Designing a nanobody against a bacterial DUF1801 domain-containing protein

The starting design is a nanobody that sits against a bacterial DUF1801 domain-containing protein, using all three binding loops (CDRs) and part of its framework. All structures and binding effects here are predictions, not measurements.

Target sequence: MQEFKADNIDQYIALFSPEVQKRLSEIREMVHEQVPGVEETIKYNMPTFFLQGNLLHFAAYKNHIAMYPAPGGDSALAKEIEPYIKGKSTLQFPLKNDLPYDLIRKIIIALVRDHKSRHQIKNQVS

Starting nanobody: QVQLVESGGGLVQAGGSLRLSCVVSGSYSSKDIMGWYRQAPGKQRELVAAIFGEDDTNYVDSVKGRFTISKDNAKKTVYLQMNSLKPEDTADYFCNLDNWDGPDDDVWGQGTQVTVSS

Backbone model:
């Protein structure tokens, strides 16, 4: 049984089957598309995106991919993510299904908005 | 300003159990990620278990089925229940917190020693 000792997201993704690698890479790609300049790291043996603080984490498990944290503040999005919520703060996407790309993109956008609000003070009105 | 205080370490015979506790003083959010790491002499610190959200957990394979991480948000406390202990679990155990609303540095406790005798 392999221990999680990946030092970066490339090494982390390489630990999994081709089908799981594809899903992990797709999430990684979506984050870079939505968040130019985002940094990659590993925390708690999980791929972690960092932009003046932790933006989001994701990881593969036996039967699902998790994303943490779930976004807040949007009642319409809250209804869309409800089927994927575990507890109050974790999203789980079953590996038996295709990833809901449009929804995950909305989640990332909302997480960026939440993140800017927490680190906000320097936001400008255009 | 956030501090972590571990307790519950000690000497135990192989096959025994210990429960570690880590109390957070200062800023605490239910969205904080908390974890336990361990470091044996001459080795690098390694993740043992982490908890994020209400009950979503991540364990190193060598402790799966034997160790359980849990938290009590009201008490600002994370626990590590360690069952079926083995001599190879001997290490300093460190609590870690990734503070959601705080600075970007991880917070670490001072550690608590666990010694498992055969």
């Amino acid at each position: 049984m392999q221990e999680f000792k990946a030092d970066n997201i490339d090494q982390y993704i390489a630990l999994f089957s081709p089908e799981v690698q594809k899903r992990l890479s797709e999430i990684r790609e979506m984050v870079h598309e939505q968040v130019p300049g985002v940094e990659e790291t590993i925390k708690y043996n999980m791929p972690t995106f960092f932009l003046q603080g932790n933006l989001l984490h994701f990881a593969a498990y036996k039967n699902h991919i998790a994303m943490y944290p779930a976004p807040g503040g949007d009642s319409a999005l809250a209804k869309e993510i409800e089927p994927y919520i575990k507890g109050k703060s974790t999203l789980q996407f079953p590996l038996k299904n295709d990833l809901p790309y449009d929804l995950i993109r909305k989640i990332i956008i909302a997480l960026v908005r939440d993140h800017k609000s927490r680190h906000q003070i320097k936001n400008q009105v255009s | 300003q956030v501090q972590l205080v571990e307790s519950g370490g000690g000497l135990v015979q192989a096959g025994g159990s210990l429960r570690l506790s880590c109390v957070v003083s200062g800023s605490y959010s239910s969205k904080d990620i908390m974890g336990w790491y361990r470091q044996a002499p001459g080795k690098q610190r390694e993740l043992v278990a982490a908890i994020f959200g209400e009950d979503d957990t991540n364990y190193v394979d060598s402790v799966k089925g034997r160790f359980t991480i849990s938290k009590d948000n009201a008490k600002k406390t994370v626990y590590l229940q360690m069952n079926s202990l083995k001599p190879e679990d001997t290490a300093d155990y460190f609590c870690n917190l990734d503070n959601w609303d705080g600075p970007d540095d991880d917070v670490w406790g001072q550690g608590t020693q666990v010694t498992v005798s055969s």

Numbering runs sequentially along each chain, not by an antibody scheme, and residues are the nanobody's unless marked as the target's. I33, Y37, L47, A50, N96 and D98 gather around target Y44, whose backbone hydrogen-bonds to N58. F52 lies against target M46 and Y68, and W100 against target P69 and R118. This design is the first running best.

1. Problem: K31 hydrogen-bonds through its backbone to target Y68, D55 grazes target K86, and G102 has no stable partner. What does K31S/D55W/G102D do? Solution: The candidate comes out behind in the prediction. S31 loses the bond, while W55 and D102 only brush the target. The lost bond may matter, but the substitutions are not tested separately.

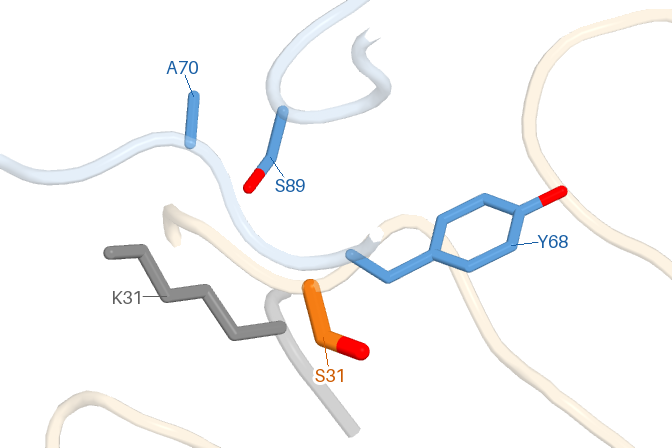
K31S near target Y68, A70 and S89, with the old side chain gray, the new one orange and target residues blue. These views use one predicted model apiece and draw its polar contacts as dashes; the text counts only contacts that most of the models share.

2. Problem: F52 contacts target M46 and Y68, D56 rests on target T90, and D98 hydrogen-bonds to target Y44 and N54. How does F52Y/D56S/D98E fare? Solution: It is predicted to bind more tightly and becomes the running best. Y52 keeps its packing and adds a hydrogen bond to target Y61, S56 eases off target T90, and E98 bonds to both target N54 and H57. The added hydroxyl and longer acid plausibly reach new partners, though credit belongs to the set.

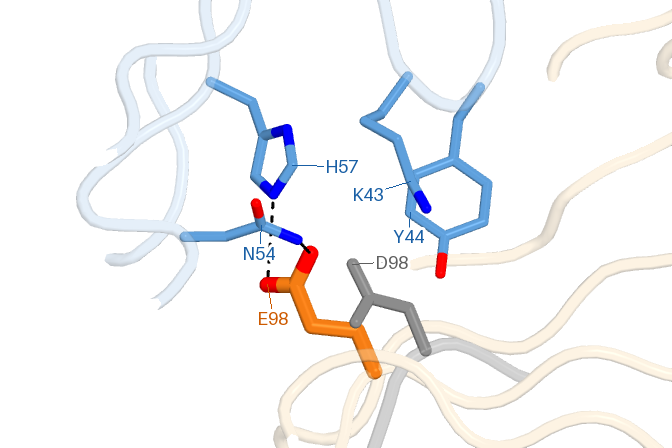
D98E near target K43, Y44, N54 and H57.

3. Problem: A50, N96 and E98 all touch target Y44, and E98 also bonds to target N54 and H57. What follows from A50V/N96W/E98S? Solution: Predicted binding is much weaker. All three still touch target Y44, but W96 makes no hydrogen bond to it and S98 misses target H57. Y37 also leaves target Y44, and D106 loses a salt bridge to target K43. Crowding and a shortened reach may both contribute.

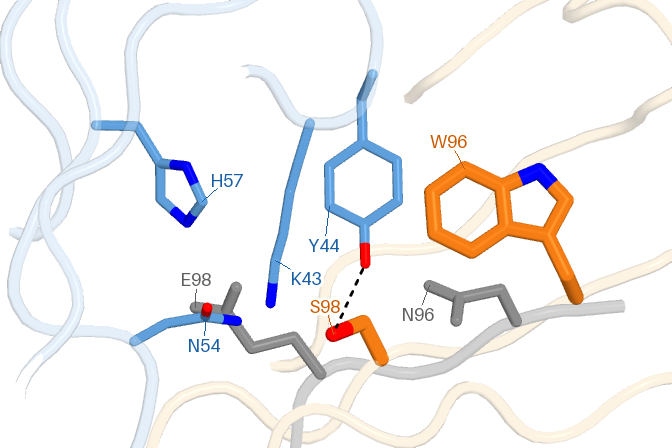
E98S and N96W near target K43, Y44, N54 and H57.

4. Problem: S56 lightly touches target T90. What happens with the reversion S56D? Solution: Binding is less likely, by the model. D56 gains a salt bridge to target K86 and a hydrogen bond to target T90, but I33 slips off target H57 and Y52 off target M46. The local gains seem to cost packing elsewhere.

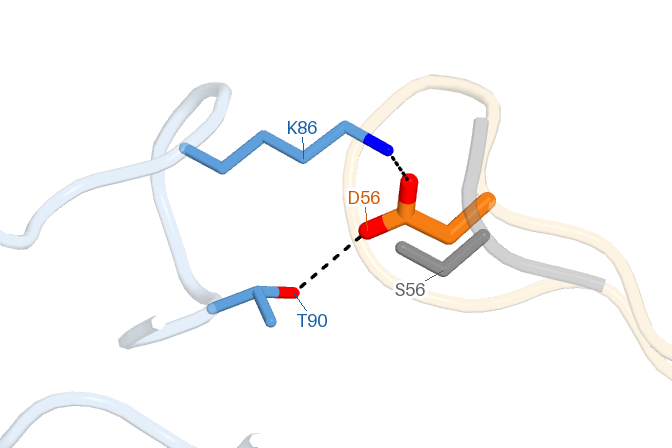
S56D near target K86 and T90.

5. Problem: In CDR3, D101 grazes target R118, G102 has no lasting contact, and D105 skims target Q52, G53 and N54. What about D101Y/G102D/D105L? Solution: The candidate comes out ahead in the prediction and is carried forward. D102 forms a salt bridge with target K122, Y101 brushes the target, and L105 holds no contact. Nearby, P103 settles on target G53, so the combination may seat the loop better.

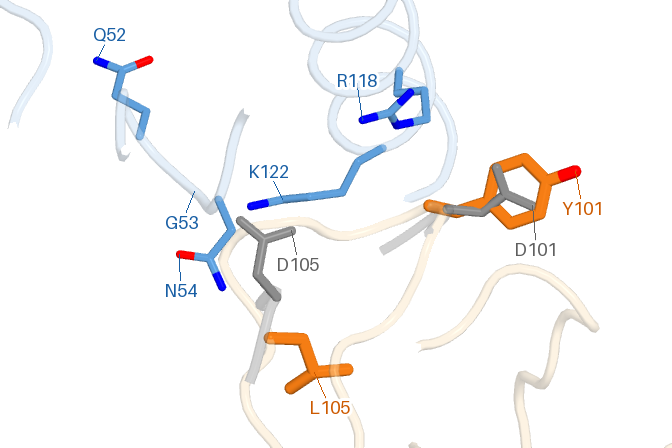
D105L and D101Y near target Q52, G53, N54, R118 and K122.

6. Problem: S56 now brushes target K86 and T90. How does S56D fare in this setting? Solution: It is predicted to be very harmful. D56 rests on target T90 and bonds to target Q92, but E54 loses its backbone partners, target K88 and S89. A third consecutive acid, after E54 and D55, may unsettle CDR2.

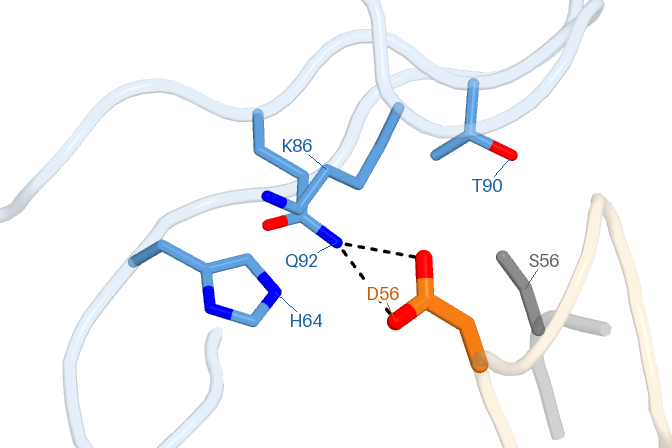
S56D near target H64, K86, T90 and Q92.

7. Problem: E54 holds the target's G87–S89 loop, S56 grazes target K86 and T90, and D102 pairs with target K122. What does E54D/S56D/D102G do? Solution: It falls far behind in the prediction. D54 forms a salt bridge with target K88 and D56 bonds to target T90, but the pose shifts, G102 loses the pairing and P103 leaves target G53. The shorter D54 also lacks the old hydrogen bonds, so several losses may add up.

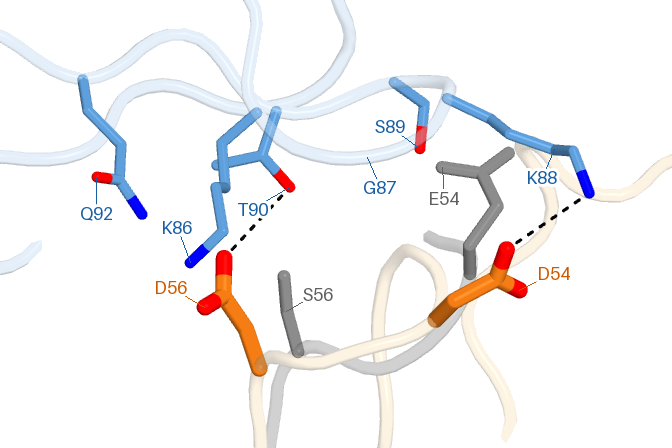
E54D and S56D near target K86, G87, K88, S89 and T90.

8. Problem: The E98 side chain hydrogen-bonds to target N54 and H57. What is the effect of E98Q? Solution: The candidate is far less likely to bind, by the model. Q98 touches target K43 and Y44 but loses both bonds. Glutamine is nearly the same size as glutamate, which suggests that the charged carboxylate is what suits this site.

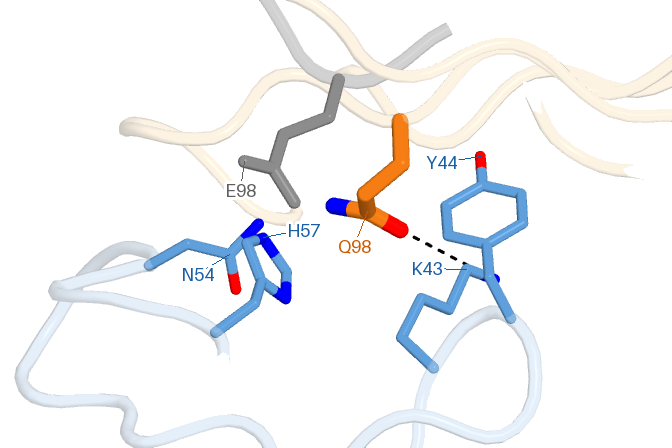
E98Q near target K43, Y44, N54 and H57.

9. Problem: D55 grazes target K86, E98 engages target Y44, N54 and H57, and D102 pairs with target K122. Where does D55Y/E98G/D102E land? Solution: It lands far behind in the prediction, with no reliable placement on the target. Removing the E98 side chain is a plausible cause, but there are no trustworthy contacts to confirm it.

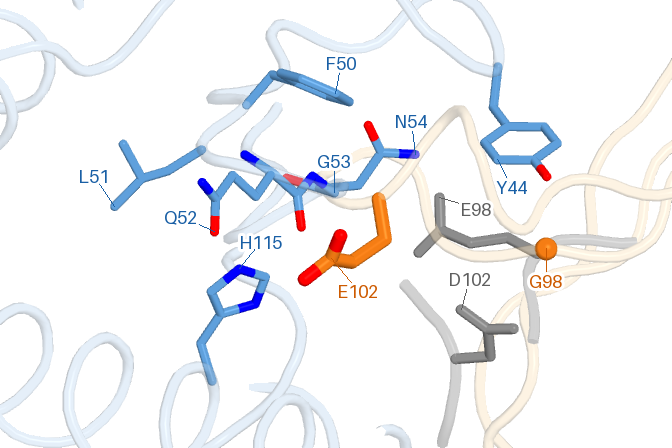
E98G and D102E, laid onto the earlier design's pose, near target Y44, G53, N54 and H115.

10. Problem: N96 both presses against and hydrogen-bonds to target Y44. What does N96S change? Solution: The candidate is predicted to bind more weakly. S96 keeps the bond but loses the packing, and E98 also stops packing there. Asparagine seems to fill this space better.

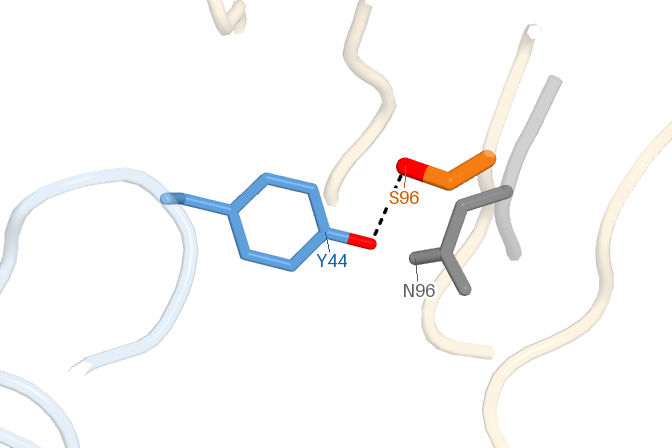
N96S beside target Y44.

11. Problem: Y52 lies against target M46 and Y68 and bonds to target Y61. How does Y52I compare? Solution: The substitution is predicted to be harmful. I52 retains the packing but cannot make the bond, and E54 loses two bonds to the target's backbone. Although N58 picks up target Y61, hydrophobic contact alone appears a poorer fit at 52.

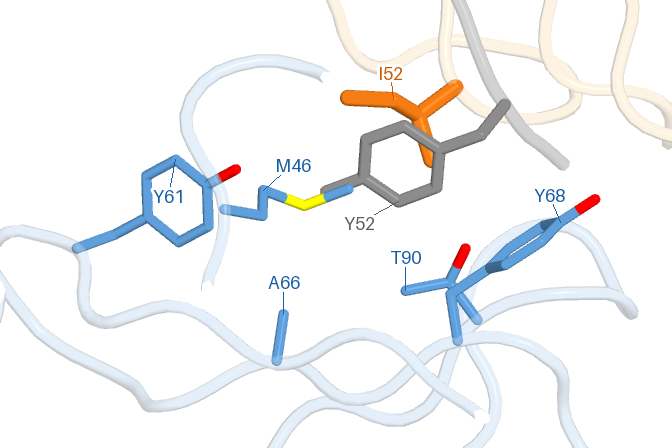
Y52I near target M46, Y61 and Y68.

12. Problem: D102 forms a salt bridge with target K122. What comes of the charge reversal D102R? Solution: Binding is more likely, by the model, and this becomes the running best. R102 only skims target H119, Q124 and V125, but P103 gains a backbone-to-backbone hydrogen bond with target N54, and E98 packs against target H57. The benefit is probably indirect, through the way CDR3 lies.

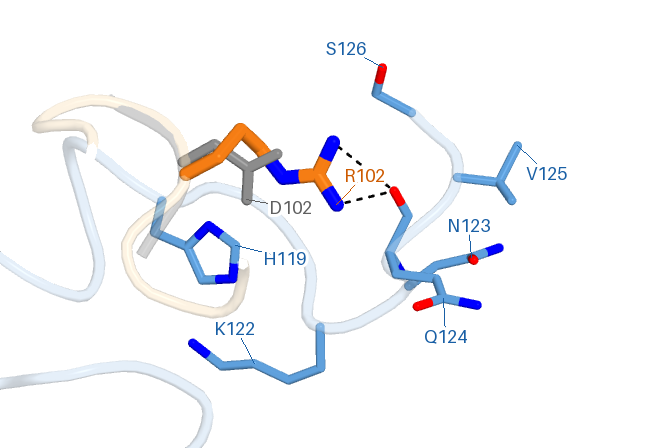
D102R near target H119, K122, Q124 and V125.

13. Problem: D106 forms a salt bridge with target K43. What comes of the charge reversal D106R? Solution: It is predicted to be strongly harmful. R106 finds no stable partner, while E98 pairs with target K43 and gives up its bond to target H57. An acid at 106 may satisfy that lysine and so keep E98 in place.

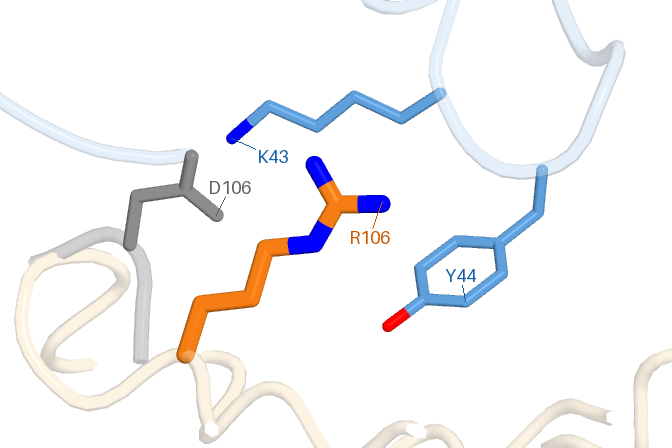
D106R near target K43 and Y44.

14. Problem: I33 contacts target Y44, H57 and Y68, N58 bonds to the backbone of target Y44, and D104 grazes target Q52 and G53. How does I33V/N58V/D104G fare? Solution: The model finds binding much less likely and gives no dependable pose. Valine is shorter than isoleucine and lacks asparagine's hydrogen-bonding amide, but the cause remains uncertain.

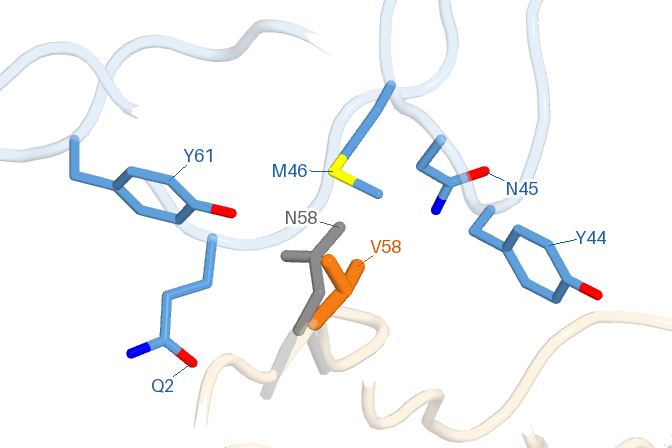
N58V near target Y44, N45, M46 and Y61.

15. Problem: Y52 engages target M46, Y61 and Y68, G53 brushes target Y68, S89 and T90, and D104 skims target Q52 and G53. What does Y52R/G53Y/D104S do? Solution: The prediction puts it far behind, without a convincing bound arrangement. Added charge and bulk may disrupt CDR2's fit, though no single substitution can be blamed.

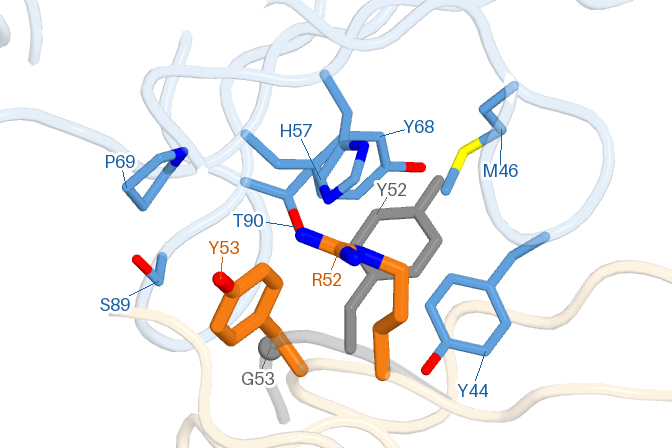
Y52R and G53Y near target M46, Y68, S89 and T90.

16. Problem: D55 pairs with target K86, E98 bonds to target N54 and H57, and D106 pairs with target K43. What follows from D55S/E98R/D106L? Solution: Much weaker binding is predicted, and the nanobody cannot be placed with confidence. Removing three acids and adding an arginine probably spoils the charge match with this surface.

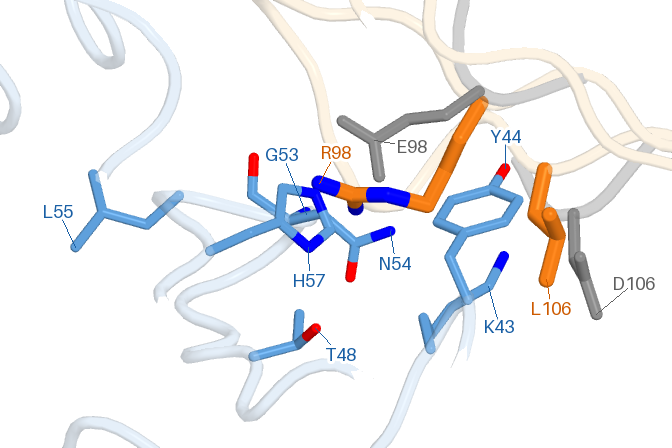
E98R and D106L, laid onto the earlier design's pose, near target K43, Y44, N54 and H57.

17. Problem: I33 touches target Y44, H57 and Y68, D55 pairs with target K86, and P103 nestles among target G53, N54, H115 and H119. What about I33L/D55E/P103Y? Solution: The candidate comes out far behind in the prediction. L33 keeps the same partners, E55 loses the salt bridge, and Y103 repacks without the backbone bond to target N54. Y37, N96 and E98 each lose a contact with target Y44, perhaps because replacing the rigid proline reshapes CDR3, though that substitution is not isolated.

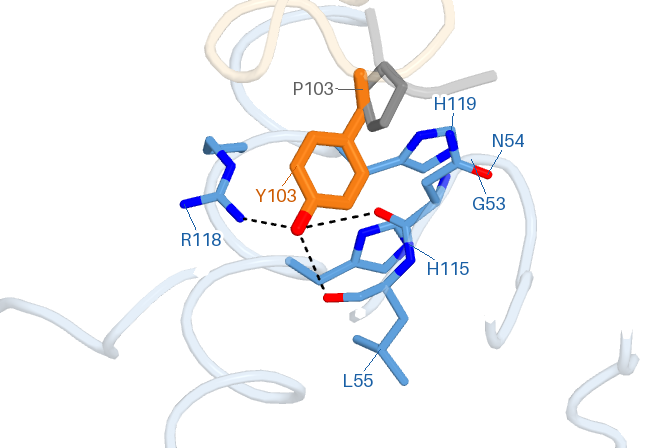
P103Y near target G53, N54, L55, H115, R118 and H119.

The best design overall is candidate 12, which carries F52Y/D56S/D98E/D101Y/G102R/D105L relative to the start. It comes out far ahead of the start in the prediction, with a confidently modelled interface.

Final nanobody: QVQLVESGGGLVQAGGSLRLSCVVSGSYSSKDIMGWYRQAPGKQRELVAAIYGEDSTNYVDSVKGRFTISKDNAKKTVYLQMNSLKPEDTADYFCNLENWYRPDLDVWGQGTQVTVSS

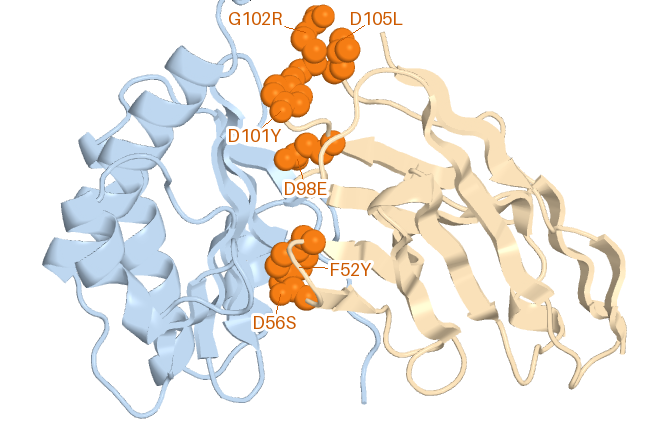
The whole final complex, with the target pale blue, the nanobody pale orange and side chains that differ from the start as orange spheres.

The predictions favor a binder that surrounds target Y44 with I33, Y37, L47, A50, N58 and N96. Single substitutions support asparagine over serine at 96, glutamate at 98 for target N54 and H57, an acid at 106 for target K43, and tyrosine at 52 to combine packing with a bond to target Y61. They also favor neutral serine over aspartate at 56 and arginine over aspartate at 102. W100 and P103 supply further packing, though neither is tested alone.

By the model, the things to avoid are removing the charge at 98, reversing it at 106 and placing aspartate at 56. Bulky aromatics at 53, 96 and 103 look unfavorable too, but appear only in combinations. A salt bridge at the edge of the site seems worthwhile only if it leaves the central contacts intact.